# Nanobody swaps against a DUF2267 protein

The target is a DUF2267 domain-containing protein from Hyphomicrobiales, possibly a single domain of it: MNEIISRIAAAAGISEETALEAVTIILNFLKKDGPQEEVDKVIAAMPGAENLVSAEERGGGMLGNMLGGAMGAMGALNKLTSAGLDMGEIQTVTRELVKVAREHAGDEIVDKVIDGIPGLGQIV

The starting nanobody, numbered sequentially along its chain: QVQLVESGGGLVQPGGRLRLSCAASGFISDIYMMQWYRQSPGTERELVAAILLDTGFADYGDSVKGRFTISRDNAKTTVYLEMNSLKPEDTATYYCSAIRGSRKYWGRGTQVTVSS

Predicted structure:
């Protein structure tokens, strides 16, 4: 996971700490709102990604509702902005994370994740 | 450097409708997303609706989905919230928000009251 975070941080021009926070927000969003089987496969394929995802998010946890309502991808964008990322940085982090996911889990699984989340294709 | 001015709030009966407007001015060229929040006394501010200005993609909180519609005027960076089938629980101060870069800007709010 450290190598993946360093790659994403370099691509987006952000600190590794900010990149780690951004990736954590994105992975937890995917666990909450994505197609569960496919998301689990992507997370299992990326080294250390499971350490960033809470069990509450996987179980359909109420954390997203407590933090600003259930807005799906728009809620994740709101969290990423609060973490200090601008839109260009968010787009670069997301695109680079998708590239990493494709490298580890394959295009077909990642395509199913993206297609399974309303509006995600509008952001990538 | 971004100023947001909400308008269109008021008193309406249950089942009624209102249209809120939010006009952005100042340094608005890089506003990426605009949002509507609401807050009732004694509660936390709730994100109600959001729209990406470039694409028009919109999303809604569960409590308003199907009843509220957010839209935009691309030429002036104005967003609207069409509120239909209003309920007493929709009573709140409604705030417009804009995200430019990594910074969020807030309007002063407009009151919506749904009461007999």
């Amino acid at each position: 996971m450290n190598e993946i975070i360093s790659r994403i941080a370099a691509a987006a021009g952000i600190s590794e700490e900010t990149a780690l926070e951004a990736v954590t927000i994105i992975l937890n969003f995917l666990k909450k709102d994505g197609p569960q089987e496919e998301v689990d496969k992507v997370i299992a394929a990326m080294p250390g990604a499971e350490n960033l995802v809470s069990a509450e998010e996987r179980g359909g946890g109420m954390l997203g509702n407590m933090l600003g309502g259930a807005m799906g991808a728009m809620g994740a964008l709101n969290k990423l902005t609060s973490a200090g990322l601008d839109m260009g940085e968010i787009q670069t982090v997301t695109r680079e994370l998708v590239k990493v996911a494709r490298e580890h889990a394959g295009d077909e699984i990642v395509d199913k994740v993206i297609d399974g989340i309303p509006g995600l294709g509008q952001i990538v | 450097q971004v100023q947001l001015v909400e308008s269109g709030g008021g008193l309406v009966q249950p089942g009624g409708r209102l249209r809120l407007s939010c006009a952005a001015s100042g340094f608005i060229s890089d506003i990426y997303m605009m949002q509507w929040y609401r807050q009732s006394p004694g509660t936390e501010r709730e994100l109600v609706a959001a729209i990406l200005l470039d694409t028009g993609f919109a999303d809604y909180g569960d409590s308003v989905k199907g009843r509220f519609t957010i839209s935009r005027d691309n030429a002036k960076t104005t967003v609207y919230l069409e509120m239909n089938s209003l309920k007493p629980e929709d009573t709140a101060t409604y705030y417009c928000s804009a995200i430019r870069g990594s910074r969020k800007y807030w309007g002063r709010g407009t009151q919506v009251t749904v009461s007999s």

All structures and binding outcomes here are model predictions, so experiments might show something different.

## I99V/K104H

Q: If built, would I99V/K104H beat the starting nanobody at binding the target?

A: Most likely, yes. In CDR3, the smaller Val99 packs against target Thr81 as Ile99 does. Lys104 hydrogen-bonds to target Asn78, whereas His104 bonds to Thr81. A compact polar ring may suit that hydroxyl, though neither swap is tested alone. This variant becomes the incumbent, the best design so far.

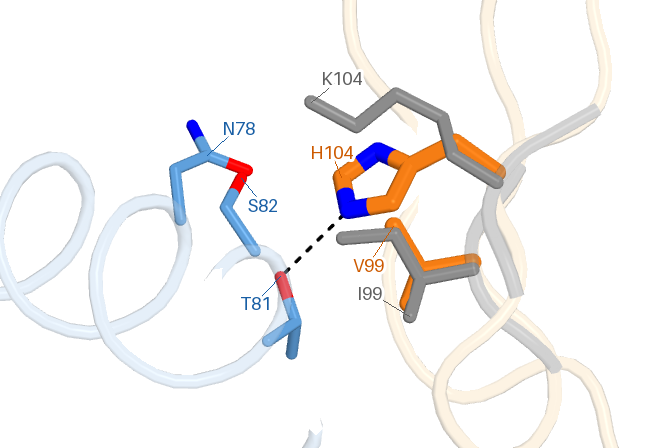
I99V/K104H beside target Asn78, Thr81 and Ser82, with old side chains gray, new ones orange and target residues blue. Dashes in these pictures mark polar contacts in a single prediction; only those that persist from model to model count as bonds in the text.

## Q35N

Q: How does Q35N rate as a change to binding?

A: Beneficial, the model predicts. The shorter CDR1 amide keeps its hydrogen bond to target Asn78. Binder Met33 and Leu47 now also touch Asn78, and binder Asp59 gains a hydrogen bond to the target's Ala73 backbone. Shortening the side chain may let the surfaces settle closer. Q35N joins the incumbent.

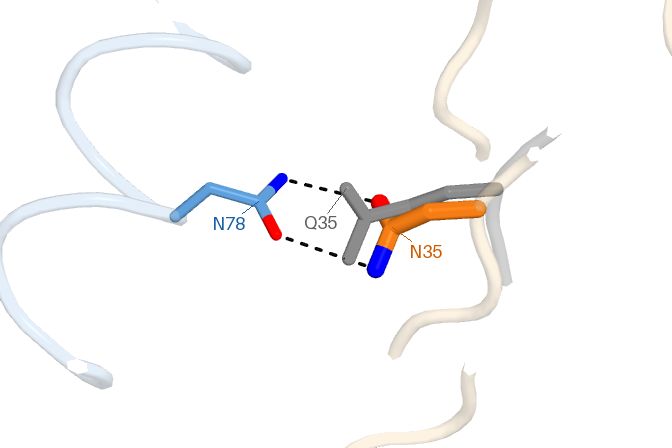
Q35N beside target Asn78.

## T55A

Q: Does T55A weaken binding?

A: No, predicted binding looks about the same. Thr55 in CDR2 hydrogen-bonds to target Gln122, which alanine, lacking a hydroxyl, hardly reaches. That bond seems to add little. The incumbent keeps Thr55.

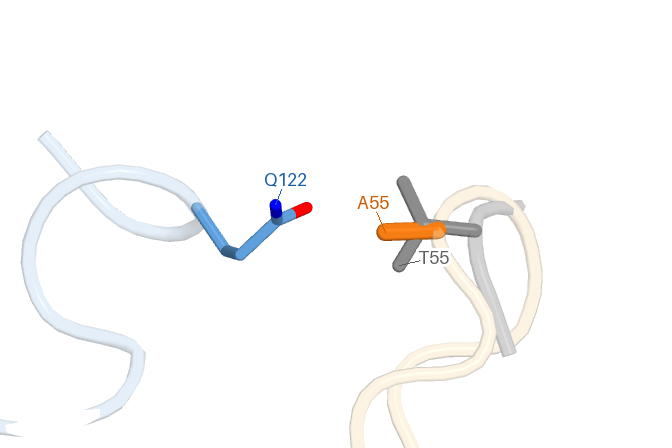
T55A beside target Gln122.

## F57V/D59L

Q: Would F57V/D59L outdo the incumbent?

A: Probably not; it is predicted to fall far short. In the incumbent's CDR2, Phe57 rests on target Met74, Gly119 and Gln122. Asp59 lies against target Met71 and Met74 and hydrogen-bonds to the backbone of Ala73 and Met74. The variant has no reliable modelled placement. Losing the ring, the carboxylate or both could be responsible.

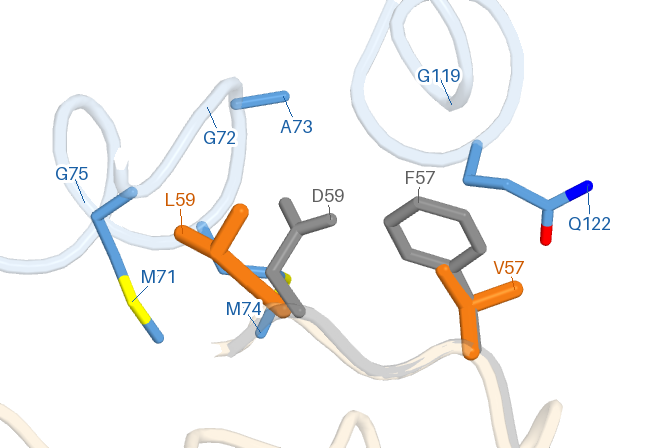
F57V/D59L laid onto the incumbent's pose, near target Met71 to Gly75, Gly119 and Gln122.

## F57L

Q: How would you rate F57L for binding?

A: Harmful, most likely. Leu57 keeps phenylalanine's contact with target Gln122 but loses Met74 and Gly119. Hydrophobicity alone seems insufficient here, perhaps because a flat ring spans these residues better than a branched chain. Phe57 stays.

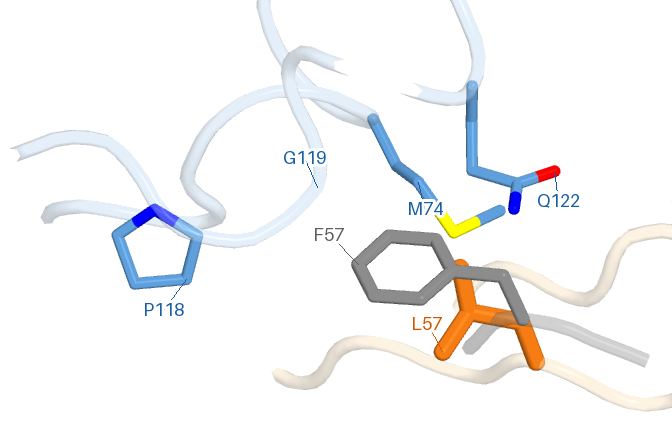
F57L among target Met74, Pro118, Gly119 and Gln122.

## S102Q

Q: Is binding weaker with S102Q?

A: Yes, according to the model. Ser102 in CDR3 nestles against the target loop of Gly84, Leu85 and Asp86, while Gln102 touches only Gly84. The longer side chain may fit this loop less snugly. Ser102 stays.

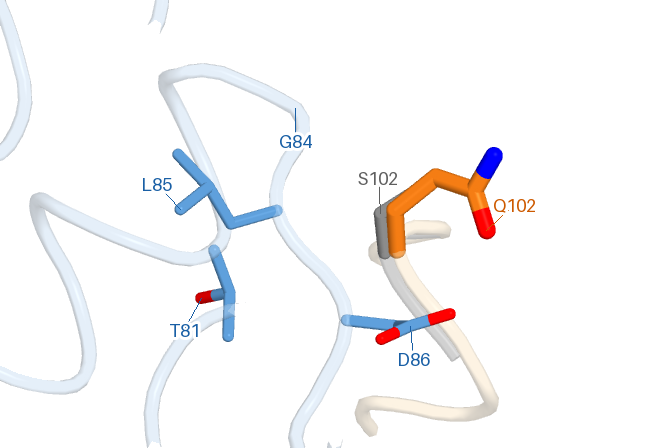
S102Q near target Thr81, Gly84, Leu85 and Asp86.

## M34I/S102P

Q: Assuming M34I/S102P were built, would it beat the incumbent?

A: Probably not; weaker binding is expected. Neither methionine nor isoleucine at CDR1 position 34 steadily touches the target. Pro102 keeps target Gly84 and Asp86 but loses Leu85, and binder Asp59 loses its backbone bonds to target Ala73 and Met74. Either swap might shift how the nanobody sits, and neither is kept.

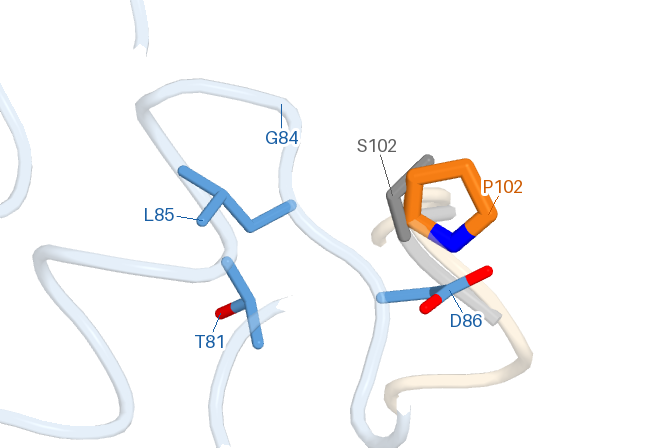
S102P near target Thr81, Gly84, Leu85 and Asp86.

## L52W

Q: What rating does L52W earn for binding?

A: Neutral, most likely. Leu52 in CDR2 touches target Met74. Tryptophan also reaches target Leu77, Met87 and Ile123, and hydrogen-bonds to the Ile123 backbone. Binder Thr55, Phe57 and Asp59 gain contacts too. There is evidently room for bulk, but the contacts do not explain why it brings no benefit. Leu52 stays.

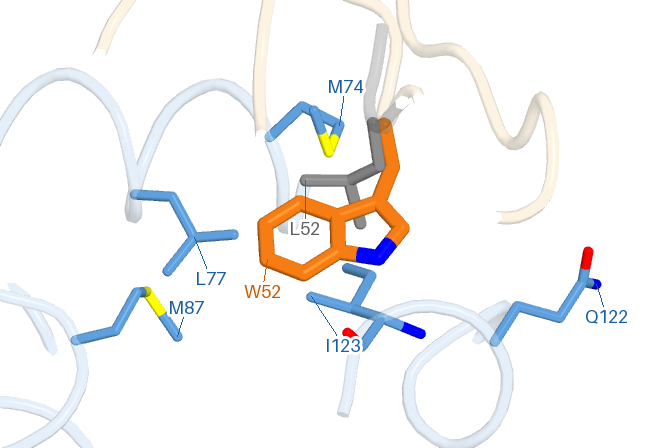
L52W among target Met74, Leu77, Met87, Gln122 and Ile123.

## Y32S/D54S

Q: Does Y32S/D54S weaken binding?

A: No, it is predicted to strengthen it. Ser32 in CDR1 touches target Met87 as tyrosine does, while CDR2 position 54 has no steady contact before or after. Binder Met33 gains target Thr81 and binder Phe57 gains target Pro118, although framework Tyr37 loses its hydrogen bond to target Asn78. Less bulk or less negative charge may improve the seating. Both swaps enter the incumbent.

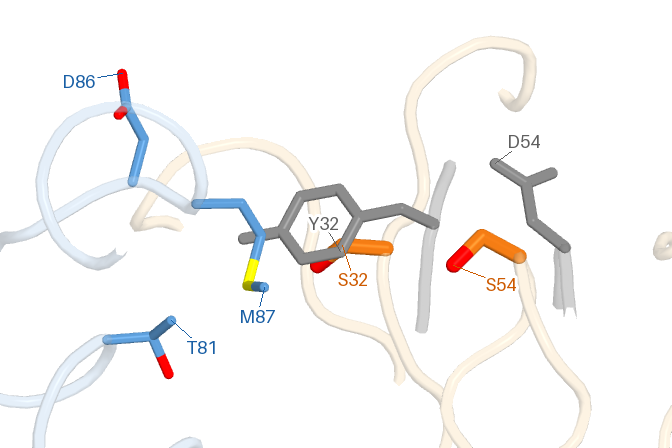
Y32S/D54S with target Thr81, Asp86 and Met87.

## M33L/G101W

Q: Would M33L/G101W bind better than the incumbent?

A: Probably not; the prediction is far worse. Met33 in CDR1 stretches across target Met74, Leu77, Asn78 and Thr81, whereas leucine keeps only Leu77 and Asn78. Trp101 in CDR3, like glycine, merely grazes the target. Binder Leu52 loses target Met74, and binder Asp59 loses its bond to target Ala73. Methionine's flexible reach may matter, but Trp101 could share the blame. Both swaps are dropped.

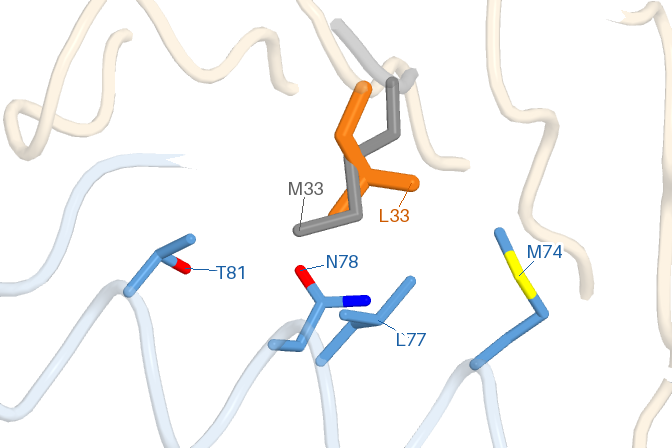
M33L against target Met74, Leu77, Asn78 and Thr81.

## A50R/G101L

Q: How does A50R/G101L rate for binding?

A: Very harmful, most likely. The model finds no dependable bound arrangement. In the incumbent, Ala50 of CDR2 sits against target Met74, where a long, charged arginine plausibly cannot fit. Gly101 only brushes target Thr81, Leu85 and Asp86, but leucine there might distort CDR3. The incumbent stands.

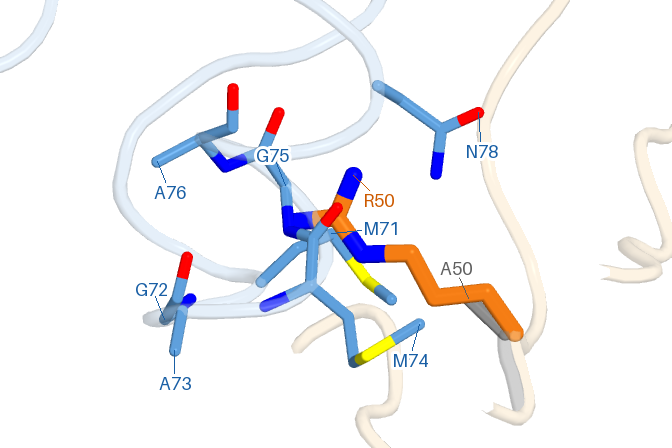
A50R laid onto the incumbent's pose, near target Met71 to Ala76 and Asn78.

## S32L/G101D

Q: Does binding suffer with S32L/G101D?

A: Yes, it is expected to. Leu32 touches target Met87 just as serine does, and Asp101 makes no steady contact. Binder Phe57 loses target Pro118, and binder His104 stops packing against target Thr81. Bulk at 32, loss of glycine's flexibility or an acid near target Asp86 could each contribute. Neither swap is kept.

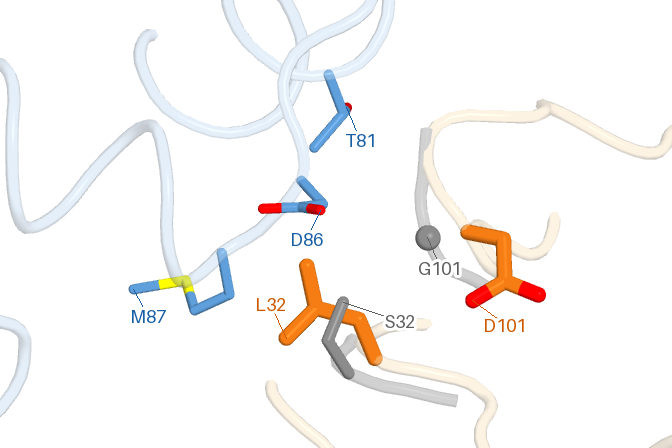
S32L/G101D with target Thr81, Asp86 and Met87.

## F57W

Q: If made, would F57W surpass the incumbent?

A: Probably not; it would fall short. Trp57 retains target Met74, Gly119 and Gln122 but trades Pro118 for Ala73. Binder Ser32, Met33 and Asp59 lose target Met87, Thr81 and Met71, respectively. The larger ring may nudge the whole interface out of position, so Phe57 stays.

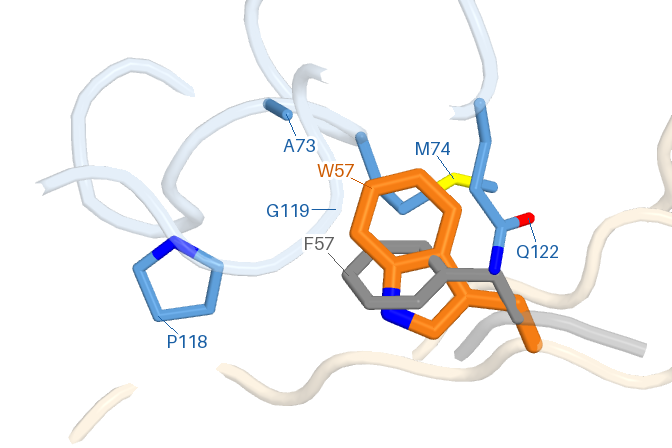
F57W among target Ala73, Met74, Pro118, Gly119 and Gln122.

## A50I/D59Y

Q: How would you rate A50I/D59Y for binding?

A: Very harmful, by prediction, and its placement on the target is uncertain. Binder Ala50 and Asp59 both touch target Met74, with Asp59 also contacting Met71 and Gly72 and bonding to the nearby backbone. Larger residues may crowd this stretch, and tyrosine removes a carboxylate well suited to backbone NH groups. Both swaps are dropped.

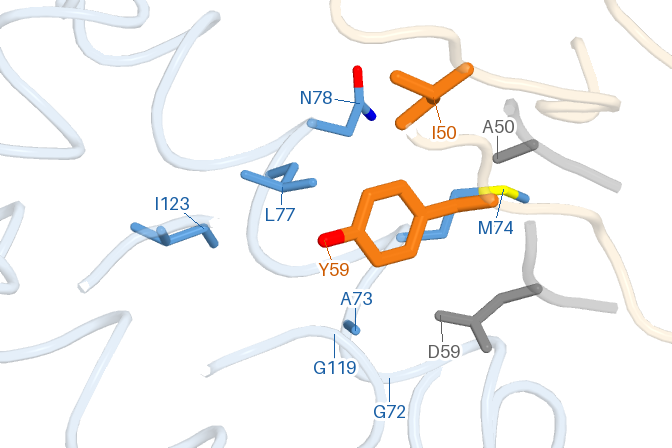
A50I/D59Y near target Gly72 to Met74, Leu77, Asn78, Gly119 and Ile123.

## F57T/D59M

Q: Does F57T/D59M weaken binding?

A: Yes, severely, the model predicts. No trustworthy complex emerges. Threonine lacks the ring that binder Phe57 lays over target Met74, Pro118, Gly119 and Gln122, and methionine is a poor substitute for Asp59 as a hydrogen-bond acceptor. The losses cannot be separated, and the incumbent stands.

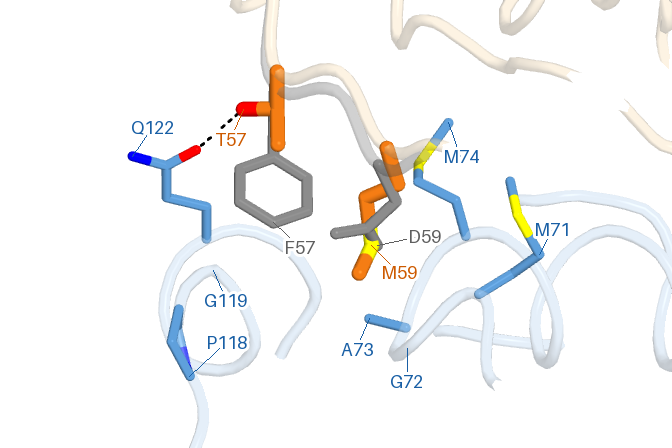
F57T/D59M near target Met71 to Met74, Pro118, Gly119 and Gln122.

## F57L with Ser32 and Ser54 present

Q: Would F57L beat the incumbent now that it carries Y32S/D54S?

A: Probably not; predicted binding is again weaker. This time Leu57 holds target Met74 and Gly119 but loses Pro118 and Gln122, while binder Met33 loses target Thr81. In both backgrounds leucine covers only part of the patch, which may be its weakness. Phe57 stays.

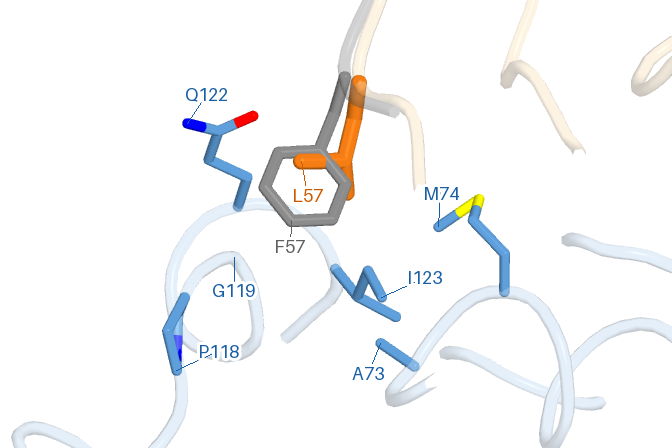
F57L among target Ala73, Met74, Pro118, Gly119, Gln122 and Ile123.

## S32F/S102G

Q: What rating suits S32F/S102G for binding?

A: Very harmful, most likely. Phe32 adds target Leu77 to the Met87 contact, but Gly102 gives up serine's packing against target Gly84 and Leu85. Binder Tyr37 regains its bond to target Asn78, and binder Thr55 packs on target Gln122. However, binder Met33 loses target Thr81, and binder His104 loses its bond to the target's Ser82 backbone. Bulk at 32 or a looser CDR3 may outweigh the gains. Neither swap is kept.

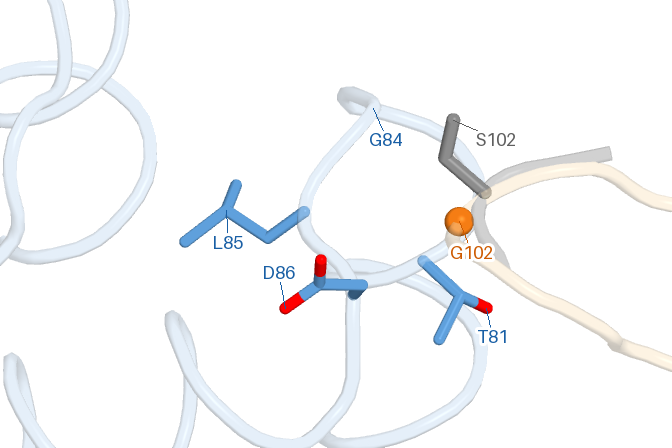
S102G near target Thr81, Gly84, Leu85 and Asp86.

## S32R/F57N

Q: Is binding weaker with S32R/F57N?

A: Yes, much weaker in the model. Arg32 still touches target Met87, but Asn57 replaces broad ring packing with a hydrogen bond to target Gln122. Binder Met33 loses target Met74 and Thr81, and binder Thr55 loses its bond to Gln122. The missing ring is a plausible cause, though arginine may contribute. The incumbent stands.

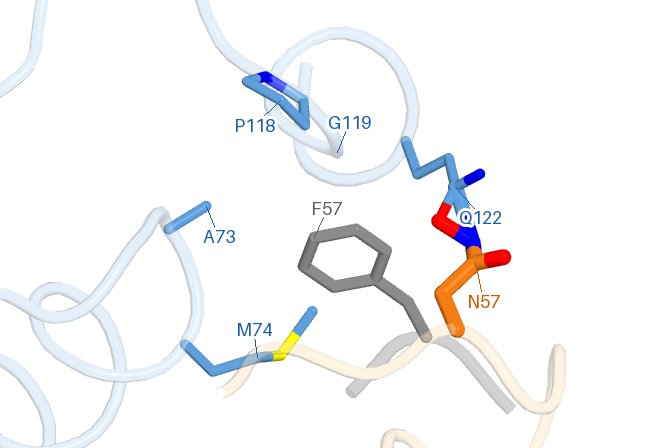
F57N among target Ala73, Met74, Pro118, Gly119 and Gln122.

## What this target wants from a binder

The best design overall carries Y32S/Q35N/D54S/I99V/K104H: QVQLVESGGGLVQPGGRLRLSCAASGFISDISMMNWYRQSPGTERELVAAILLSTGFADYGDSVKGRFTISRDNAKTTVYLEMNSLKPEDTATYYCSAVRGSRHYWGRGTQVTVSS

It is predicted to bind far better than the starting nanobody, with moderate confidence in the modelled interface.

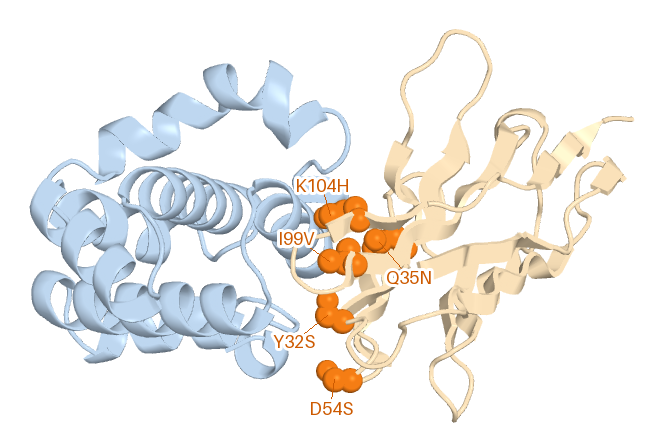
The whole final complex, with the target pale blue, the binder pale orange and side chains that differ from the start as orange spheres.

The predictions favor a close hydrophobic fit around target Met74, supplied by binder Met33, Ala50, Leu52 and Phe57, with framework Leu47 on target Met71. Phenylalanine at 57 has the clearest support, since both leucine and tryptophan fare worse as single swaps.

Around that core, they favor compact polar side chains. Binder Asn35 pairs with target Asn78, Asp59 with the target's Ala73 and Met74 backbone, and His104 with target Thr81 and Ser82. Small residues complete the fit: binder Val99 on target Thr81, Ser102 on target Gly84 and Leu85, and Ser32 on target Met87.

The predictions disfavor lengthening Ser102. They also argue against enlarging binder positions 32, 50 or 101, or replacing Met33 or Asp59, although that evidence comes only from paired swaps. Positions 52 and 55 appear more tolerant, and they show that gaining or losing a contact need not change predicted binding.